# Nanobody designs against F0F1 ATP synthase subunit delta

A leucine flanked by acidic residues marks this site on F0F1 ATP synthase subunit delta from Hyphomicrobiales. It lies on one of two helical stretches that, with their adjoining loops, faced a 117-residue nanobody. All structures and binding outcomes described here were predicted by computation, and none was measured.

Target sequence, possibly a single domain of the protein: MAAEDPSVSGVSGRYATALFELARDEKSVDAVKADLDKFNALLDESADLKRLVRSPVFGADAQLKALNAVLEKAGIAGVAANVLRVLTTNRRLFAVADVIRAFNALVAKYKGEATADVTVAEPISDKNLDALKVALKT

Starting nanobody: QVQLVESGGGLVQAGGSLRLSCAASGITVSKYTMAWYRQDPGKQRALVARIIGVDDLYYDDSVKGRFTISRDNAKNTVHLQMNSLKPEDTAVYYCNARSLADAEKYWGQGTQVTVSS

Predicted starting complex, target first:
């Protein structure tokens, strides 16, 4: 099913499909989307998080430890947190933006959202940014 | 070859308990999202409980406080402890294993749970 949707093909699409199916089965699609949107916003606002996600110098264990600290401070849990951890242990955290994009496409298709439904991403709060800075220093 | 084998189902009176087991081969349960689903006649399978990692648990509201999912990594087995059973818990229960890295899903054959009043 996911392989037939051009917005969710490839490896990132497989992660996104598995995540979507779990979120749907748990009746938590909106909550998971909100958590992933929050993570994306942190990525946009933090050079340290971008480095954590994209730099090849981190070993998987170090990357996972740092990610878990970020997730705890940001209050991201459940299947949203788990997909981020699985990406990290599989050495694919660098693809997180692609996974989130594919997930959002699946959510939009599921909800039948109109293409004119424009939602502006909420800016990262000072509290969330402060939490991220503390998590990354450890 | 991946195989999930459920056991522990049966007939039990309301208020009773059952322990379902899912023995896995061909996969390592600690590396998969493991779940129990149930299917009522004529309906789609519905998620009952799932476990990811050590302590990332989900329970459907209808079973919270009564059912417990657990994993035995040494025996490569997942369990569903079902307490305070009600007639509405009557269903075929399926073990499910899912990899978040791809679309691979595996299902067991199912085990019947029947709760009489």

Numbering runs sequentially along each chain and follows no antibody scheme. At the start, the target's leucine, L22, lay against binder T33, R98 and L100, while the acidic E21, D25 and E26 paired with basic binder side chains. A script chose the changes, always in the binder, and each design was built from the running best and compared with it.

## D56T

D56T left the modelled interface about level, so the starting design remained the running best. In CDR2, threonine rested against target G78 just as aspartate had, suggesting that this loop contact did not need a negative charge. Elsewhere, binder R98 lost its salt bridge to target D25 and replaced L100 against target A18, while binder R50 gained contact with target L22.

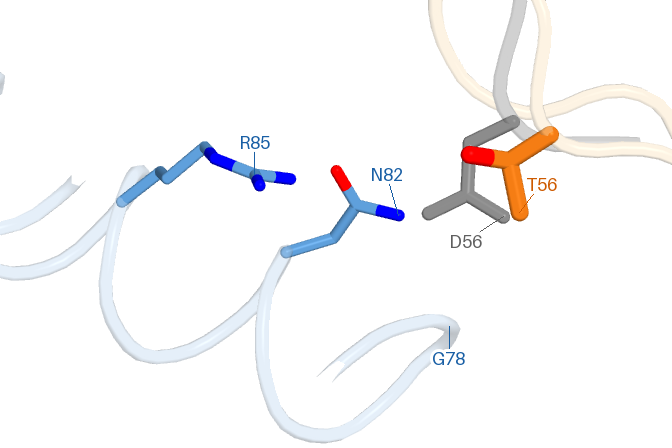
D56T near target G78, N82 and R85, with the old side chain in gray, the new one in orange and target residues in blue. These views use one predicted model apiece and draw its polar contacts as dashes; the text counts only contacts that most of the models share.

## R98P

With R98P, the modelled interface deteriorated sharply. The CDR3 arginine had formed salt bridges with target E21 and D25 and lain against L22. Proline has neither that charge nor that reach, and it restricts the backbone. Any of these differences could explain why no reliable binding position emerged, and the change was dropped.

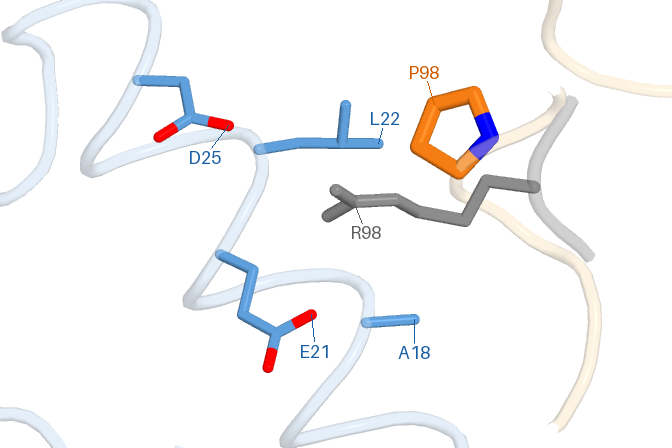
R98P laid onto the earlier design's pose, near target A18, E21, L22 and D25.

## Y58K+L100Y+D102G

Y58K+L100Y+D102G brought a large deterioration in the modelled interface, and the nanobody could not be placed with confidence. Binder Y58 had leaned on target E26, L100 had nestled among target A18, L22, N82 and V86, and D102 had grazed target R14 and A18. Tyrosine may have been too bulky for the largely nonpolar space around position 100, but the loss of the Y58 ring or a looser CDR3 could also have been responsible.

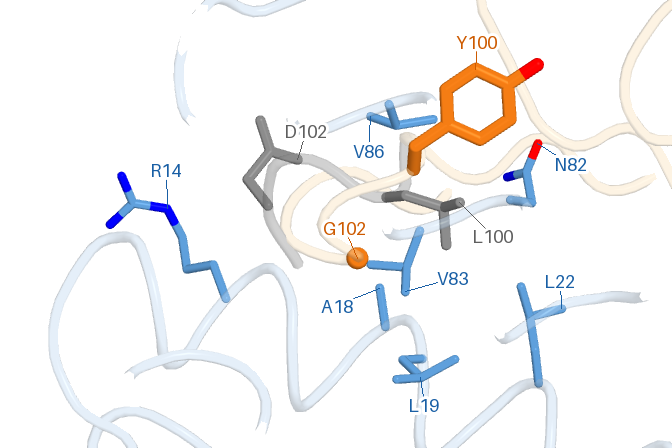
L100Y and D102G laid onto the earlier design's pose, near target R14, A18, L22, N82 and V86.

## I52H+A101M+K105F

The modelled interface also deteriorated greatly under I52H+A101M+K105F, with no dependable pose to inspect. Binder I52 had touched target N82, A101 had sat against target Y15, and K105 had paired with target E21. Phenylalanine cannot make that salt bridge, and the other replacements may have crowded their neighbours. Their effects could not be separated, and the starting design stayed the running best.

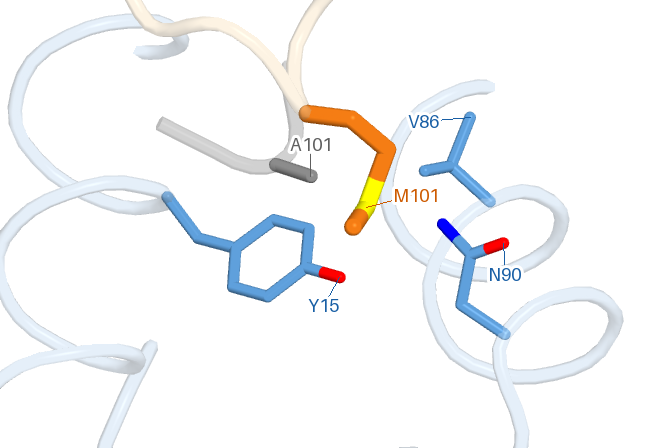
A101M beside target Y15, V86 and N90.

## T33V+I52G+V54T

T33V+I52G+V54T improved the modelled interface and became the running best. In CDR2, V54 had made no consistent contact, whereas T54 settled against target G78 and V79. Glycine at 52 gave up the contact with target N82, and in CDR1, V33 only brushed the target L22 that threonine had rested on.

Removing the isoleucine may have let CDR2 bring position 54 closer to the target. With contacts both gained and lost, however, no single change could be credited.

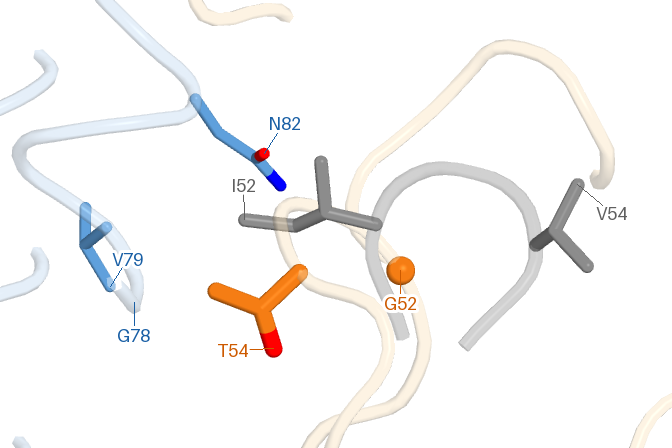
I52G and V54T near target G78, V79 and N82.

## A101P

A101P alone made the modelled interface deteriorate steeply and was not kept. Proline preserved the alanine's contact with target Y15 and added one with V86, so the contacts did not explain the result. Proline lacks a backbone NH and limits the shapes a loop can take, which may have strained CDR3.

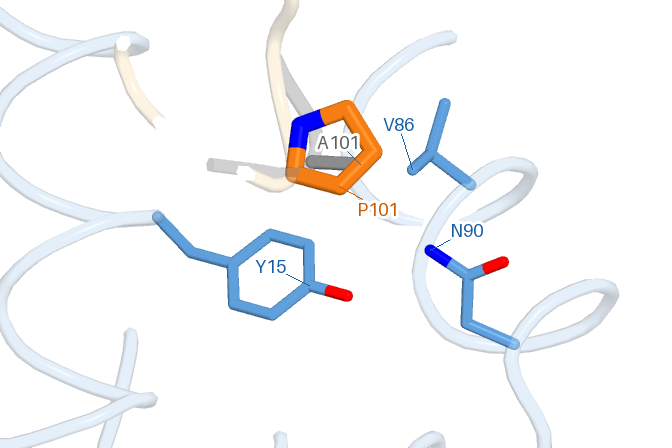
A101P beside target Y15, V86 and N90.

## K31N+Y58T+A103T

After K31N+Y58T+A103T, the modelled interface deteriorated severely and the binding position became uncertain. Binder K31 had held no lasting contact, and A103 had only skimmed target R14. Y58 had the clearest role, against target E26, so exchanging its broad ring for a short threonine was a plausible cause, though not an isolated one.

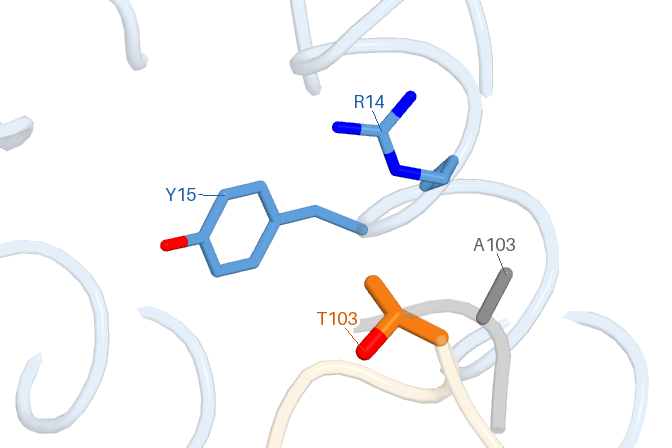
A103T laid onto the earlier design's pose, near target R14 and Y15.

## Y58T+A101P+A103T

Y58T+A101P+A103T produced a large deterioration of the modelled interface. Contacts at the changed positions looked much as before: T58 met target E26, P101 met target Y15, and T103 lightly touched target R14. They offered no explanation, although A101P had already been costly by itself on this same running best.

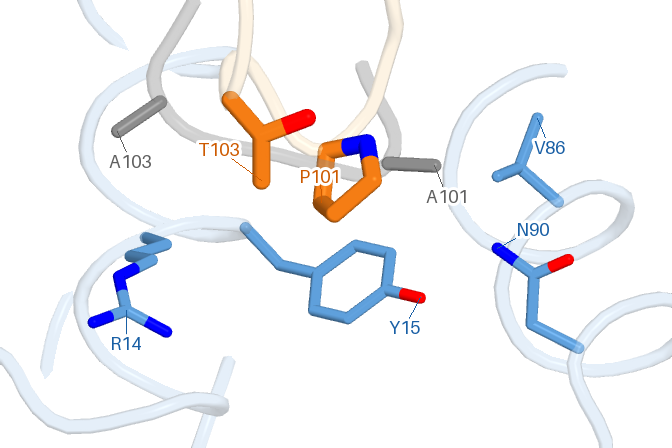
A101P and A103T near target R14, Y15, V86 and N90.

## T54G+L57I+Y58T

Under T54G+L57I+Y58T, all in CDR2, the modelled interface deteriorated drastically and no trustworthy pose remained. Glycine removed the side chain that had met target G78 and V79, and threonine again replaced the ring beside target E26. L57 had not been in regular contact with the target. Trimming two contacting residues may have left the loop too little support, and the running best stayed T33V+I52G+V54T.

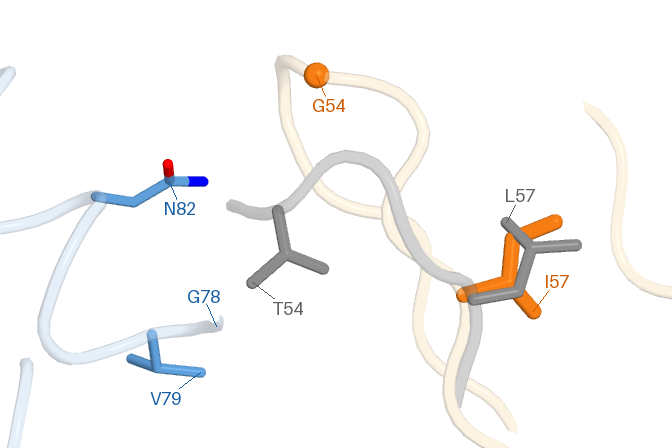
T54G and L57I laid onto the earlier design's pose, near target G78, V79 and N82.

## G52V

G52V improved the modelled interface and was carried forward into the running best. Valine restored the contact with target N82 that glycine had lacked. Binder D56 also gained a hydrogen bond to the backbone of target G78, and binder L100 reached target V83.

Because this change came alone, the gain belonged to it. A compact branched side chain probably filled the gap beside N82 and steadied CDR2. Valine was never compared directly with the original isoleucine in an otherwise identical design.

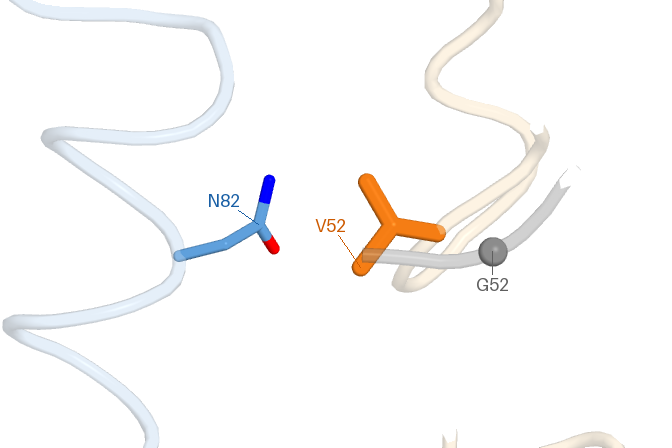
G52V beside target N82.

## D56T+A101P+A103T

With D56T+A101P+A103T, the modelled interface deteriorated, and the changes were discarded. T56 still touched target G78 and hydrogen-bonded to N82, but lost the aspartate's bond to the G78 backbone. P101 contacted target R14 as well as Y15, while T103 barely reached the target T17 on which alanine had rested.

Binder R50 gained contacts with target L22 and D25, but binder V33, R98 and L100 lost theirs with L22, D25 and N82, respectively. Both the proline and the missing backbone bond may have contributed.

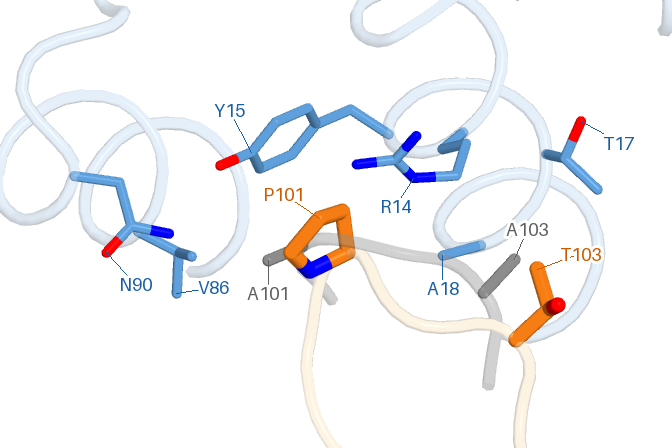
A101P and A103T near target R14, Y15, T17, A18, V86 and N90.

## Y58T+A101P+A103T revisited

Applied to the running best that now carried V52, Y58T+A101P+A103T again made the modelled interface deteriorate sharply. T58 kept contact with target E26 and added a hydrogen bond to it. P101 lay against target R14 and Y15, while T103 left target T17 and just brushed R14. Binder R50 gained contacts with target L22, but the V33 contact with L22, the D56 bond to the G78 backbone and the R98 salt bridge to D25 disappeared.

This design differed from the preceding one only in carrying Y58T instead of D56T. Its larger decline suggested that the tyrosine was harder to spare than the aspartate, even when its replacement could hydrogen-bond.

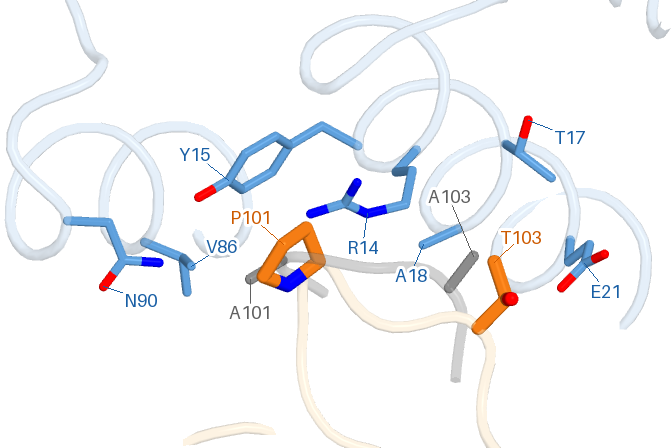
A101P and A103T with target R14, Y15, T17, A18, E21, V86 and N90 around them.

## R50Y+Y58K+A101L

R50Y+Y58K+A101L led to a major deterioration in the modelled interface. In CDR2, Y50 touched target L22, E26 and V79, but offered E26 a hydrogen bond in place of the arginine's salt bridge. K58 lay against E26 without supplying a replacement bridge. L101 reached target N90 as well as Y15, and binder L100 regained target A18. The added packing may not have compensated for the lost charge pair and the Y58 ring.

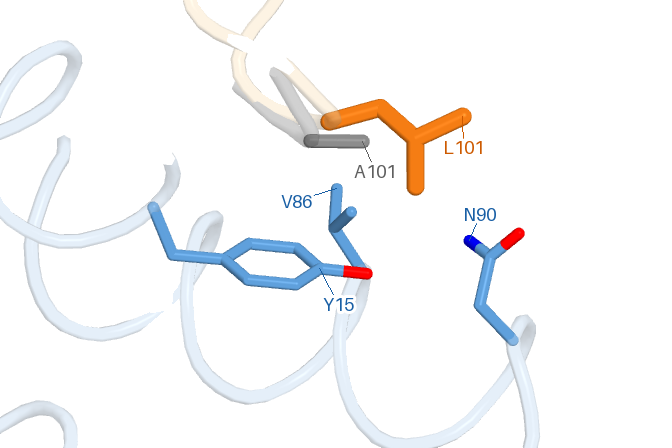
A101L beside target Y15, V86 and N90.

## R50K+G53N+A101L

The modelled interface deteriorated heavily with R50K+G53N+A101L, leaving the nanobody without a convincing placement. Lysine kept the positive charge at 50, but it is shorter than arginine and may have paired less well with target E26. Asparagine added bulk where binder G53 had grazed target N82, as did leucine where A101 had met target Y15. Crowding was therefore another possible cause.

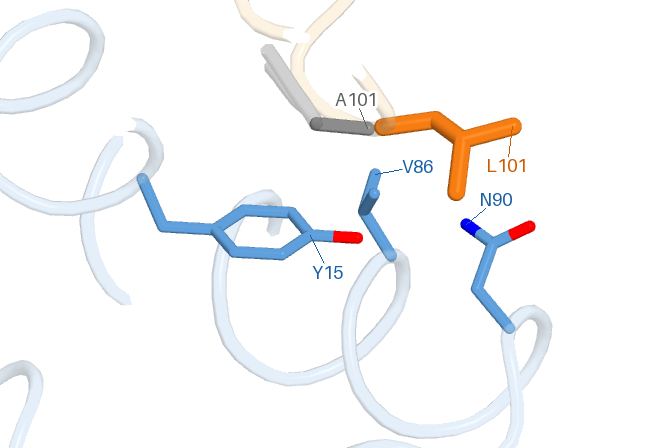
A101L near target Y15, V86 and N90.

## R50S+Y58G+R98S

For R50S+Y58G+R98S, the modelled interface deteriorated greatly, and no credible pose was found. The serines removed the arginines that had paired with target E21, D25 and E26, and glycine removed the ring against E26. Small neutral residues probably left this acidic patch with too little to hold.

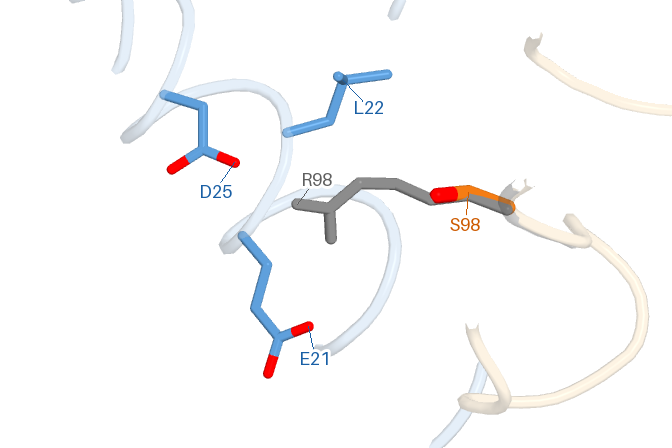
R98S laid onto the earlier design's pose, near target E21, L22 and D25.

## T33V+I52V+V54T

The overall best design carried T33V+I52V+V54T relative to the start, with position 52 reaching valine by way of glycine. Its modelled interface improved greatly over the starting one and was predicted with confidence.

Final nanobody: QVQLVESGGGLVQAGGSLRLSCAASGITVSKYVMAWYRQDPGKQRALVARIVGTDDLYYDDSVKGRFTISRDNAKNTVHLQMNSLKPEDTAVYYCNARSLADAEKYWGQGTQVTVSS

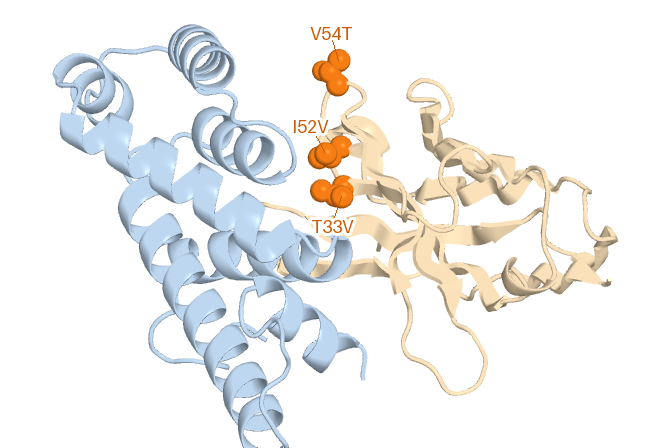
The whole final complex, with the target in pale blue, the binder in pale orange and side chains that differ from the start as orange spheres.

## What the target wants from a binder

The predictions favored long, positively charged side chains facing the acidic patch: binder R98 against target E21 and D25, R50 against E26, and K105 against E21. Of these, only position 98 was changed alone. Binder Y58 lay against E26, and every design that replaced it deteriorated greatly, though always alongside other changes. In the untested framework, Y37 hydrogen-bonded to target D25, L47 covered D25 and E26, and D60 paired with K27.

Elsewhere, the predictions favored modest aliphatic side chains: binder V33 on target L22, V52 on N82, L100 among N82, V83 and V86, and A101 on Y15. Binder D56 added hydrogen bonds to target N82 and the G78 backbone, while D102 and A103 rested on R14 and T17. T54 arrived in an improved design but was not among the final contacts, so its role remained uncertain.

The clearest things to avoid were proline at 98 or 101 and glycine in place of valine at 52. Combined changes also argued, less directly, against replacing R50 or Y58 and against enlarging positions 100 and 101. Extra contacts did not by themselves make a better modelled interface.